# Mutating a nanobody against the flagellar brake protein YcgR

The target was YcgR from *Thauera aminoaromatica*: MAELSTPSPASPAPLDGGRGDELEKFTLRGARQILQLLQDLITHRGLITAHTGGGHSFMTAVLKVDEERGRVVLDPSPDPQANRRALAAPRLTCVTQLDGIRIQFPLVGLGEGQDKGRPALFAPLPAEMLRLQRREFYRLQVPLAHELSCLLKAEDLARKPVEVSARVIDIGAGGVAVVVPTGAAEFVIGGTLPACRLALPDGEPIELDLEVRNLNRQTQRNGTEQLRVGLRFAALPRAADTRIQRYIFKTERALNAKARGGL

The starting binder was a nanobody: DVQLVESGGGLVQAGGSLRLSCAASGFTFSSDAMYWGRQAPGKGREWVSGISSGGGSTAYASSVKGRFTISRDNAKNTLYLQMNNLKPEDTALYYCAKQDYESGTFPYWGQGTQVTVSS

Residues are numbered sequentially along each chain, not by an antibody convention. All structures and binding effects described here were predicted by computation, and none was measured.

The starting site centered on a target strand, Leu215 to Arg217, and a mostly looped stretch, Glu186 to Gly190. Binder Ser31 and Asp32 in CDR1 and Gln99 and Tyr101 in CDR3 engaged the strand. CDR2 hydrogen-bonded to target Glu186, while binder Tyr35 and Phe106 rested against target Ile189.

## D32Y, Q99T and S103W

The D32Y, Q99T and S103W candidate looked like a far worse binder than the starting design in the predictions. Binder Tyr32 still touched target Arg217 and reached target Gly55, but the aspartate's salt bridge was gone. Binder Thr99 lost the glutamine's hydrogen bond to the backbone of target Leu215, and Trp103 lay along target Pro9 to Pro12 in a shifted pose.

Threonine may have been too short to reach the strand, although no mutation was tested alone. None was kept.

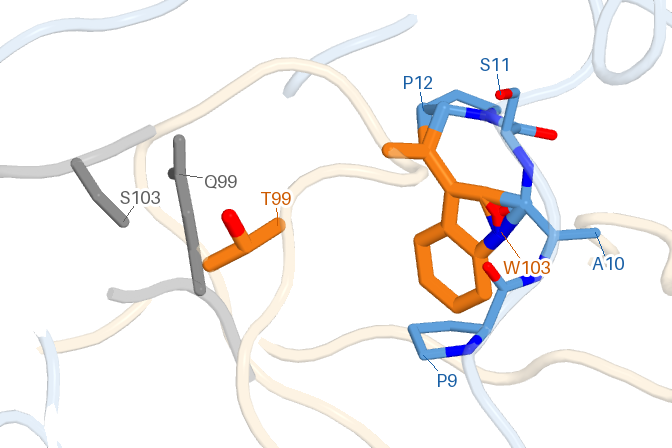
S103W and Q99T with target Pro9 to Pro12, showing old side chains in gray, new ones in orange and target residues in blue. In every panel, a dashed line is a polar contact in that particular model; a bond that most other predictions lack is treated as absent in the text.

## D32Y, E102Y and S103W

With D32Y, E102Y and S103W, the nanobody was predicted to bind more tightly than the starting design. Binder positions 102 and 103 had only grazed the strand. Now Tyr102 lay against target His51 and Thr93, and Trp103 against target Gln104 and Leu130.

This added aromatic surface plausibly outweighed the loss of the salt bridge and of binder Gln99's hydrogen bond. Since D32Y and S103W appeared in both candidates, the contrast pointed to Q99T, E102Y or both. This became the best design so far.

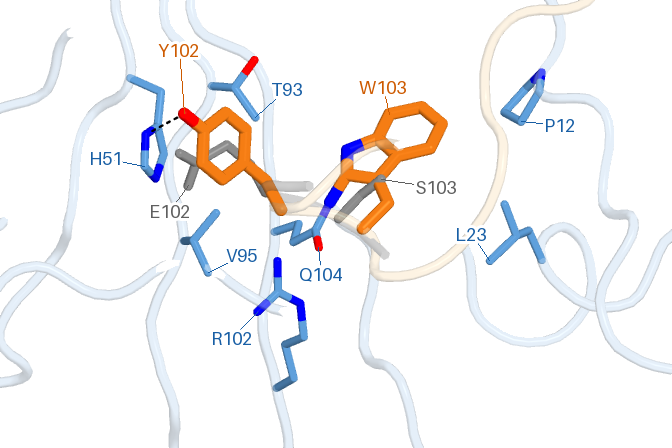
S103W and E102Y with target His51, Thr93, Val95, Arg102 and Gln104.

## Y102E and Y108I

Y102E and Y108I moved predicted binding upward. The restored binder Glu102 gave up the tyrosine's packing and bonded through its backbone to target Asn216, while binder Gln99 regained target Leu215. Binder Tyr108 had scarcely met the target, and Ile108 made no lasting contact.

Better seating along the strand may explain the gain, which could not be assigned to either mutation. The best design so far now carried D32Y, S103W and Y108I.

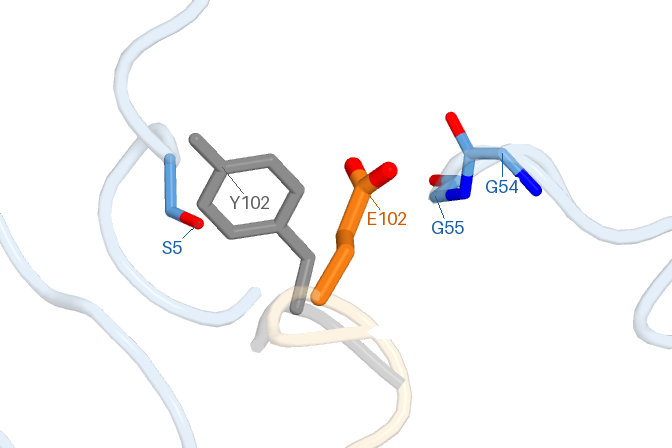
Y102E with target Ser5, Gly54 and Gly55.

## P107D and I108S

The P107D and I108S candidate was modelled as a worse binder than the best design so far. Neither binder position had held a steady contact. Asp107 now touched target Gly54, while Ser108 stayed free. As the pose moved, binder Gln99 lost target Leu215 and binder Phe106 lost target Ile189. New bonds from binder Arg45 to the target's N-terminal segment apparently did not compensate, and both mutations were dropped.

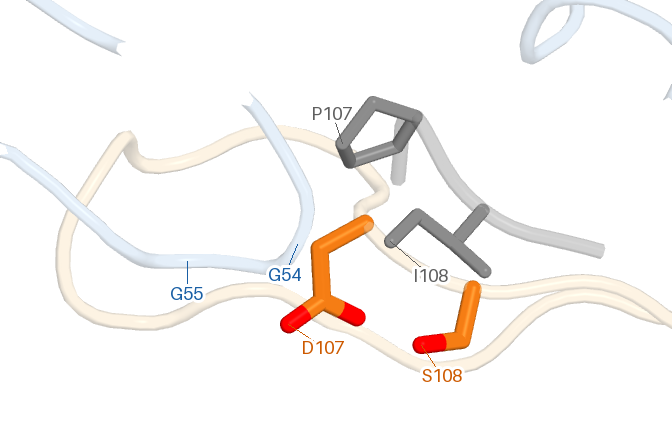
P107D and I108S with target Gly54 and Gly55.

## E102L and I108Y

With E102L and I108Y, the nanobody was expected to bind much like the best design so far. Binder Leu102 kept the backbone bond to target Asn216 and added packing against target His51 and Val95, while binder Tyr108 found no stable partner. The extra contacts brought no evident advantage, and the pair was not kept.

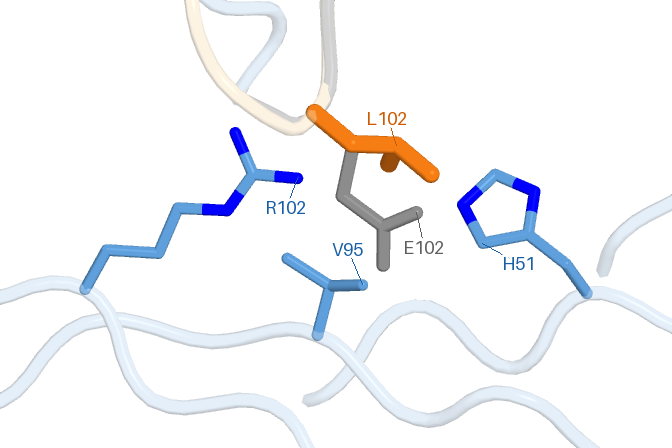
E102L with target His51, Val95 and Arg102.

## P107Q

P107Q left predicted binding about level. Like the proline, binder Gln107 had no persistent contact. Binder Arg45 gained backbone bonds to target Arg19 and Gly20, but binder Phe106 left target Ile189, perhaps an even exchange. Proline was retained.

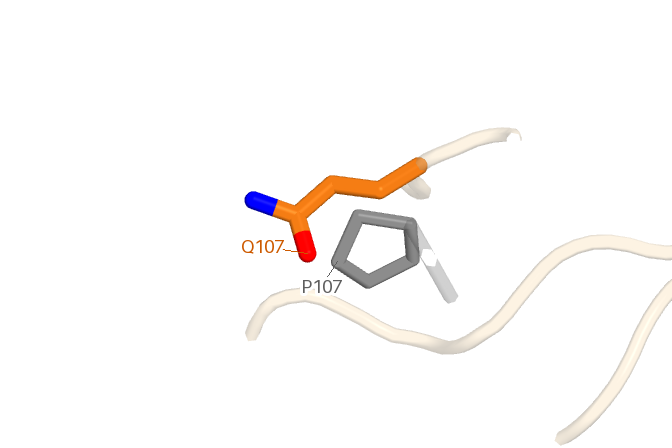
P107Q, with no target residue close enough to be drawn.

## E102H and I108Y

The E102H and I108Y candidate looked neither better nor worse in the model than the best design so far. Binder His102 preserved the bond to target Asn216, which uses the binder's backbone and so need not depend on one side chain. Binder Tyr108, unlike isoleucine, reached target His51, Gly53 and Gly54, yet without apparent benefit. Neither mutation was carried forward.

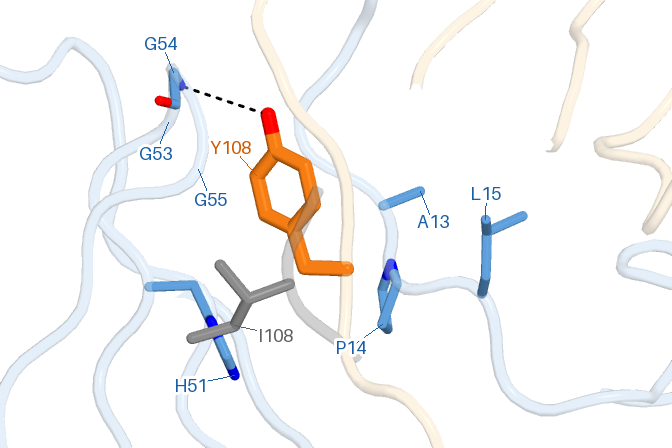
I108Y with target His51 and Gly53 to Gly55.

## T105D and I108Y

With T105D and I108Y, computed binding was about as tight as in the best design so far. Binder Thr105 had brushed target Ile189, and Asp105 only skimmed that residue and target Arg134. Binder position 108 remained unengaged. Binder Gln99 lost its bond to target Leu215 at no clear cost, suggesting that this bond was not indispensable. The pair was set aside.

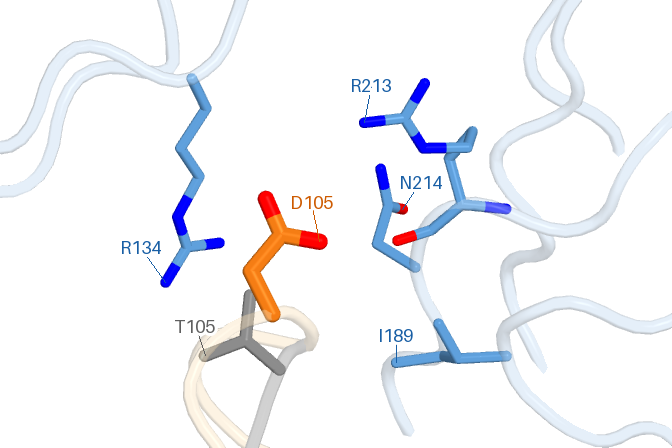
T105D with target Arg134, Ile189, Arg213 and Asn214.

## P107S

P107S nudged predicted binding slightly upward. Where proline had made no steady contact, binder Ser107 lightly touched target Ser11 and Pro12, and binder Trp103 gained packing against target Val95. A small residue free of proline's ring may have let CDR3 settle differently, though the contacts offered no firm explanation. P107S joined the best design so far.

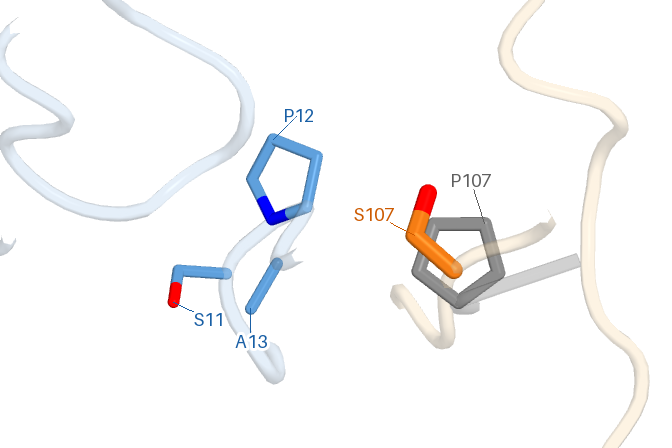
P107S with target Ser11, Pro12 and Ala13.

## W103S

The W103S candidate was predicted to be neither a better nor a worse binder than the best design so far. Binder Trp103 had contacted target His51, Val95 and Arg134, whereas serine hardly reached target Asn216. Binder Tyr101 gained a backbone bond to that asparagine, possibly offsetting the loss. Tryptophan stayed, but it appeared dispensable in this background.

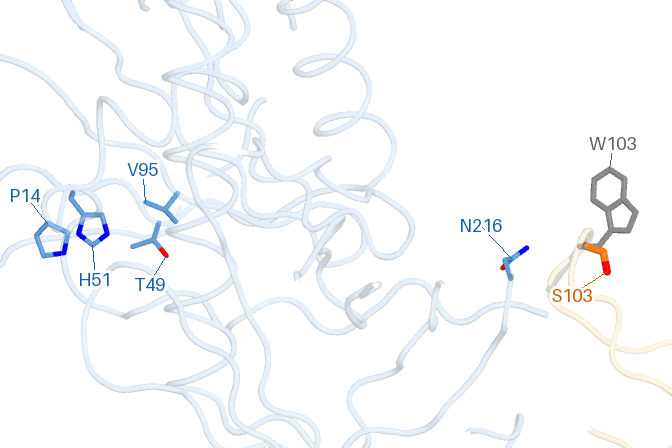
W103S with target Pro14, Thr49, His51, Val95 and Asn216.

## T58F, Y101Q and G104L

With T58F, Y101Q and G104L, the nanobody was predicted to bind far more loosely than the best design so far. Binder Tyr101 had lain across target Leu215, Arg217 and Leu227, and binder Gly104 had paired backbone to backbone with target Leu215. In the different pose that resulted, Gln101 made only glancing contacts and Leu104 lay against the target's N-terminal segment. Binder Phe58 pressed on target Arg159, which threonine had merely brushed.

Losing both the aromatic ring and the compact glycine plausibly released the strand, but T58F could also have contributed. All three were discarded.

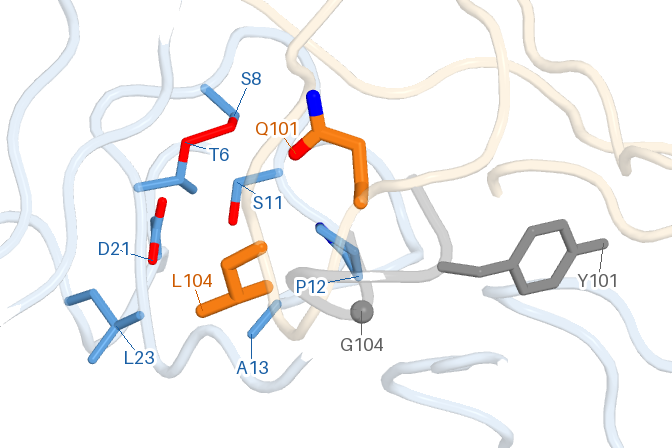
G104L and Y101Q with target Thr6, Ser8, Ser11 to Ala13 and Leu23.

## S107D and I108Y

S107D and I108Y probably sent predicted binding downward. Both binder positions lost their faint contacts around target Ser11, and binder Trp103 slipped off target Val95. I108Y had appeared in neutral candidates and Asp107 in a weaker one, so suspicion fell on the aspartate, though it was not isolated. The pair was not adopted.

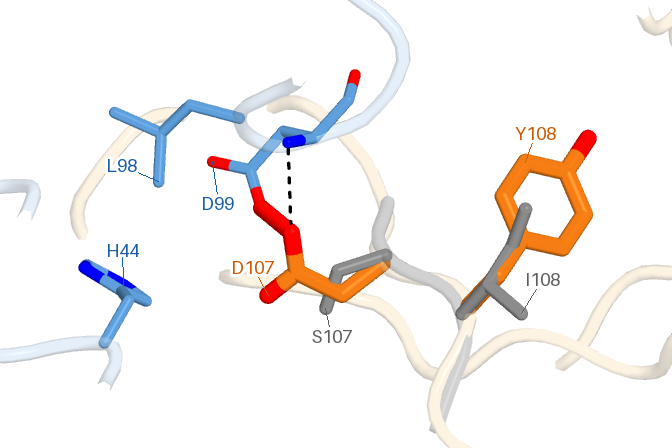
S107D and I108Y with target His44, Leu98 and Asp99.

## T58E

The T58E candidate was modelled as a far worse binder than the best design so far. Binder Thr58 had only grazed target Arg159 and Val188, and Glu58 held no steady contact. Elsewhere, binder Ser52 lost target Glu186 and binder Ser31 lost target Arg217, although binder Trp47 and Ser53 gained contacts.

A longer, charged side chain may have disturbed how CDR2 sat around the acidic target Glu186. A residue with little direct contact could evidently still matter, and threonine was kept.

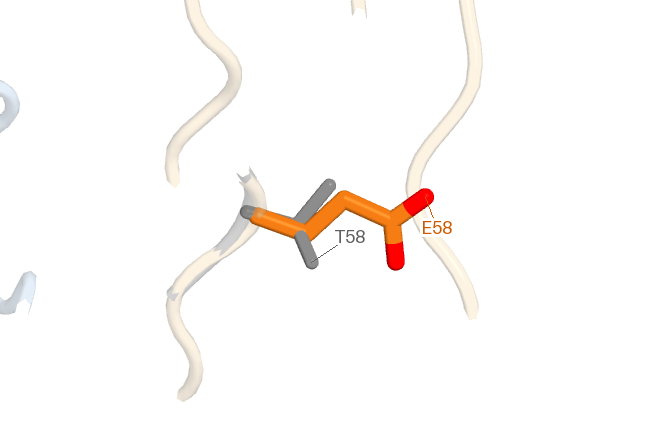
T58E, with no target residue near enough to be drawn.

## T105Y and S107Q

With T105Y and S107Q, the nanobody was expected to bind about as tightly as the best design so far. Binder Tyr105 traded threonine's contact with target Leu15 for packing against target Arg134 and Asn214 and a hydrogen bond to the arginine. Binder Gln107 remained peripheral, and binder Trp103 lost target Val95. Gains and losses may have cancelled, and neither mutation was kept.

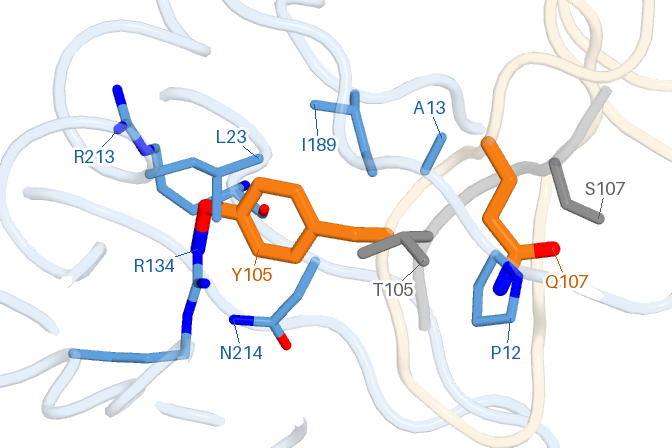
T105Y and S107Q with target Pro12, Ala13, Arg134 and Asn214.

## The final design and what YcgR wants from a binder

The best design overall carried D32Y, S103W, P107S and Y108I: DVQLVESGGGLVQAGGSLRLSCAASGFTFSSYAMYWGRQAPGKGREWVSGISSGGGSTAYASSVKGRFTISRDNAKNTLYLQMNNLKPEDTALYYCAKQDYEWGTFSIWGQGTQVTVSS

It was predicted to bind far better than the starting design, with a confidently modelled interface.

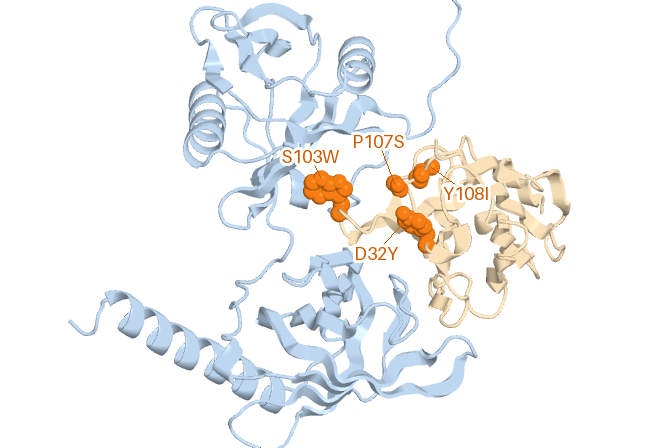
The final complex, with the target in pale blue, the binder in pale orange and side chains that differ from the start as orange spheres.

The predictions favored a binder that held both parts of the site. Along target Leu215 to Arg217, this meant an aromatic Tyr101, a compact Gly104 and a Gln99 long enough to reach the backbone, although these binder residues were changed only in combinations. Around target Glu186, it meant small, hydrogen-bonding CDR2 residues with Thr58 preserved, while the rings of binder Tyr35 and Phe106 covered the hydrophobic target Ile189.

Binder positions 102, 103, 105 and 108 tolerated varied side chains, and extra contacts there did not reliably help. Position 107 slightly favored serine. The predictions argued against glutamate at binder position 58, against combinations that stripped away the strand contacts, and, less firmly, against aspartate at 107.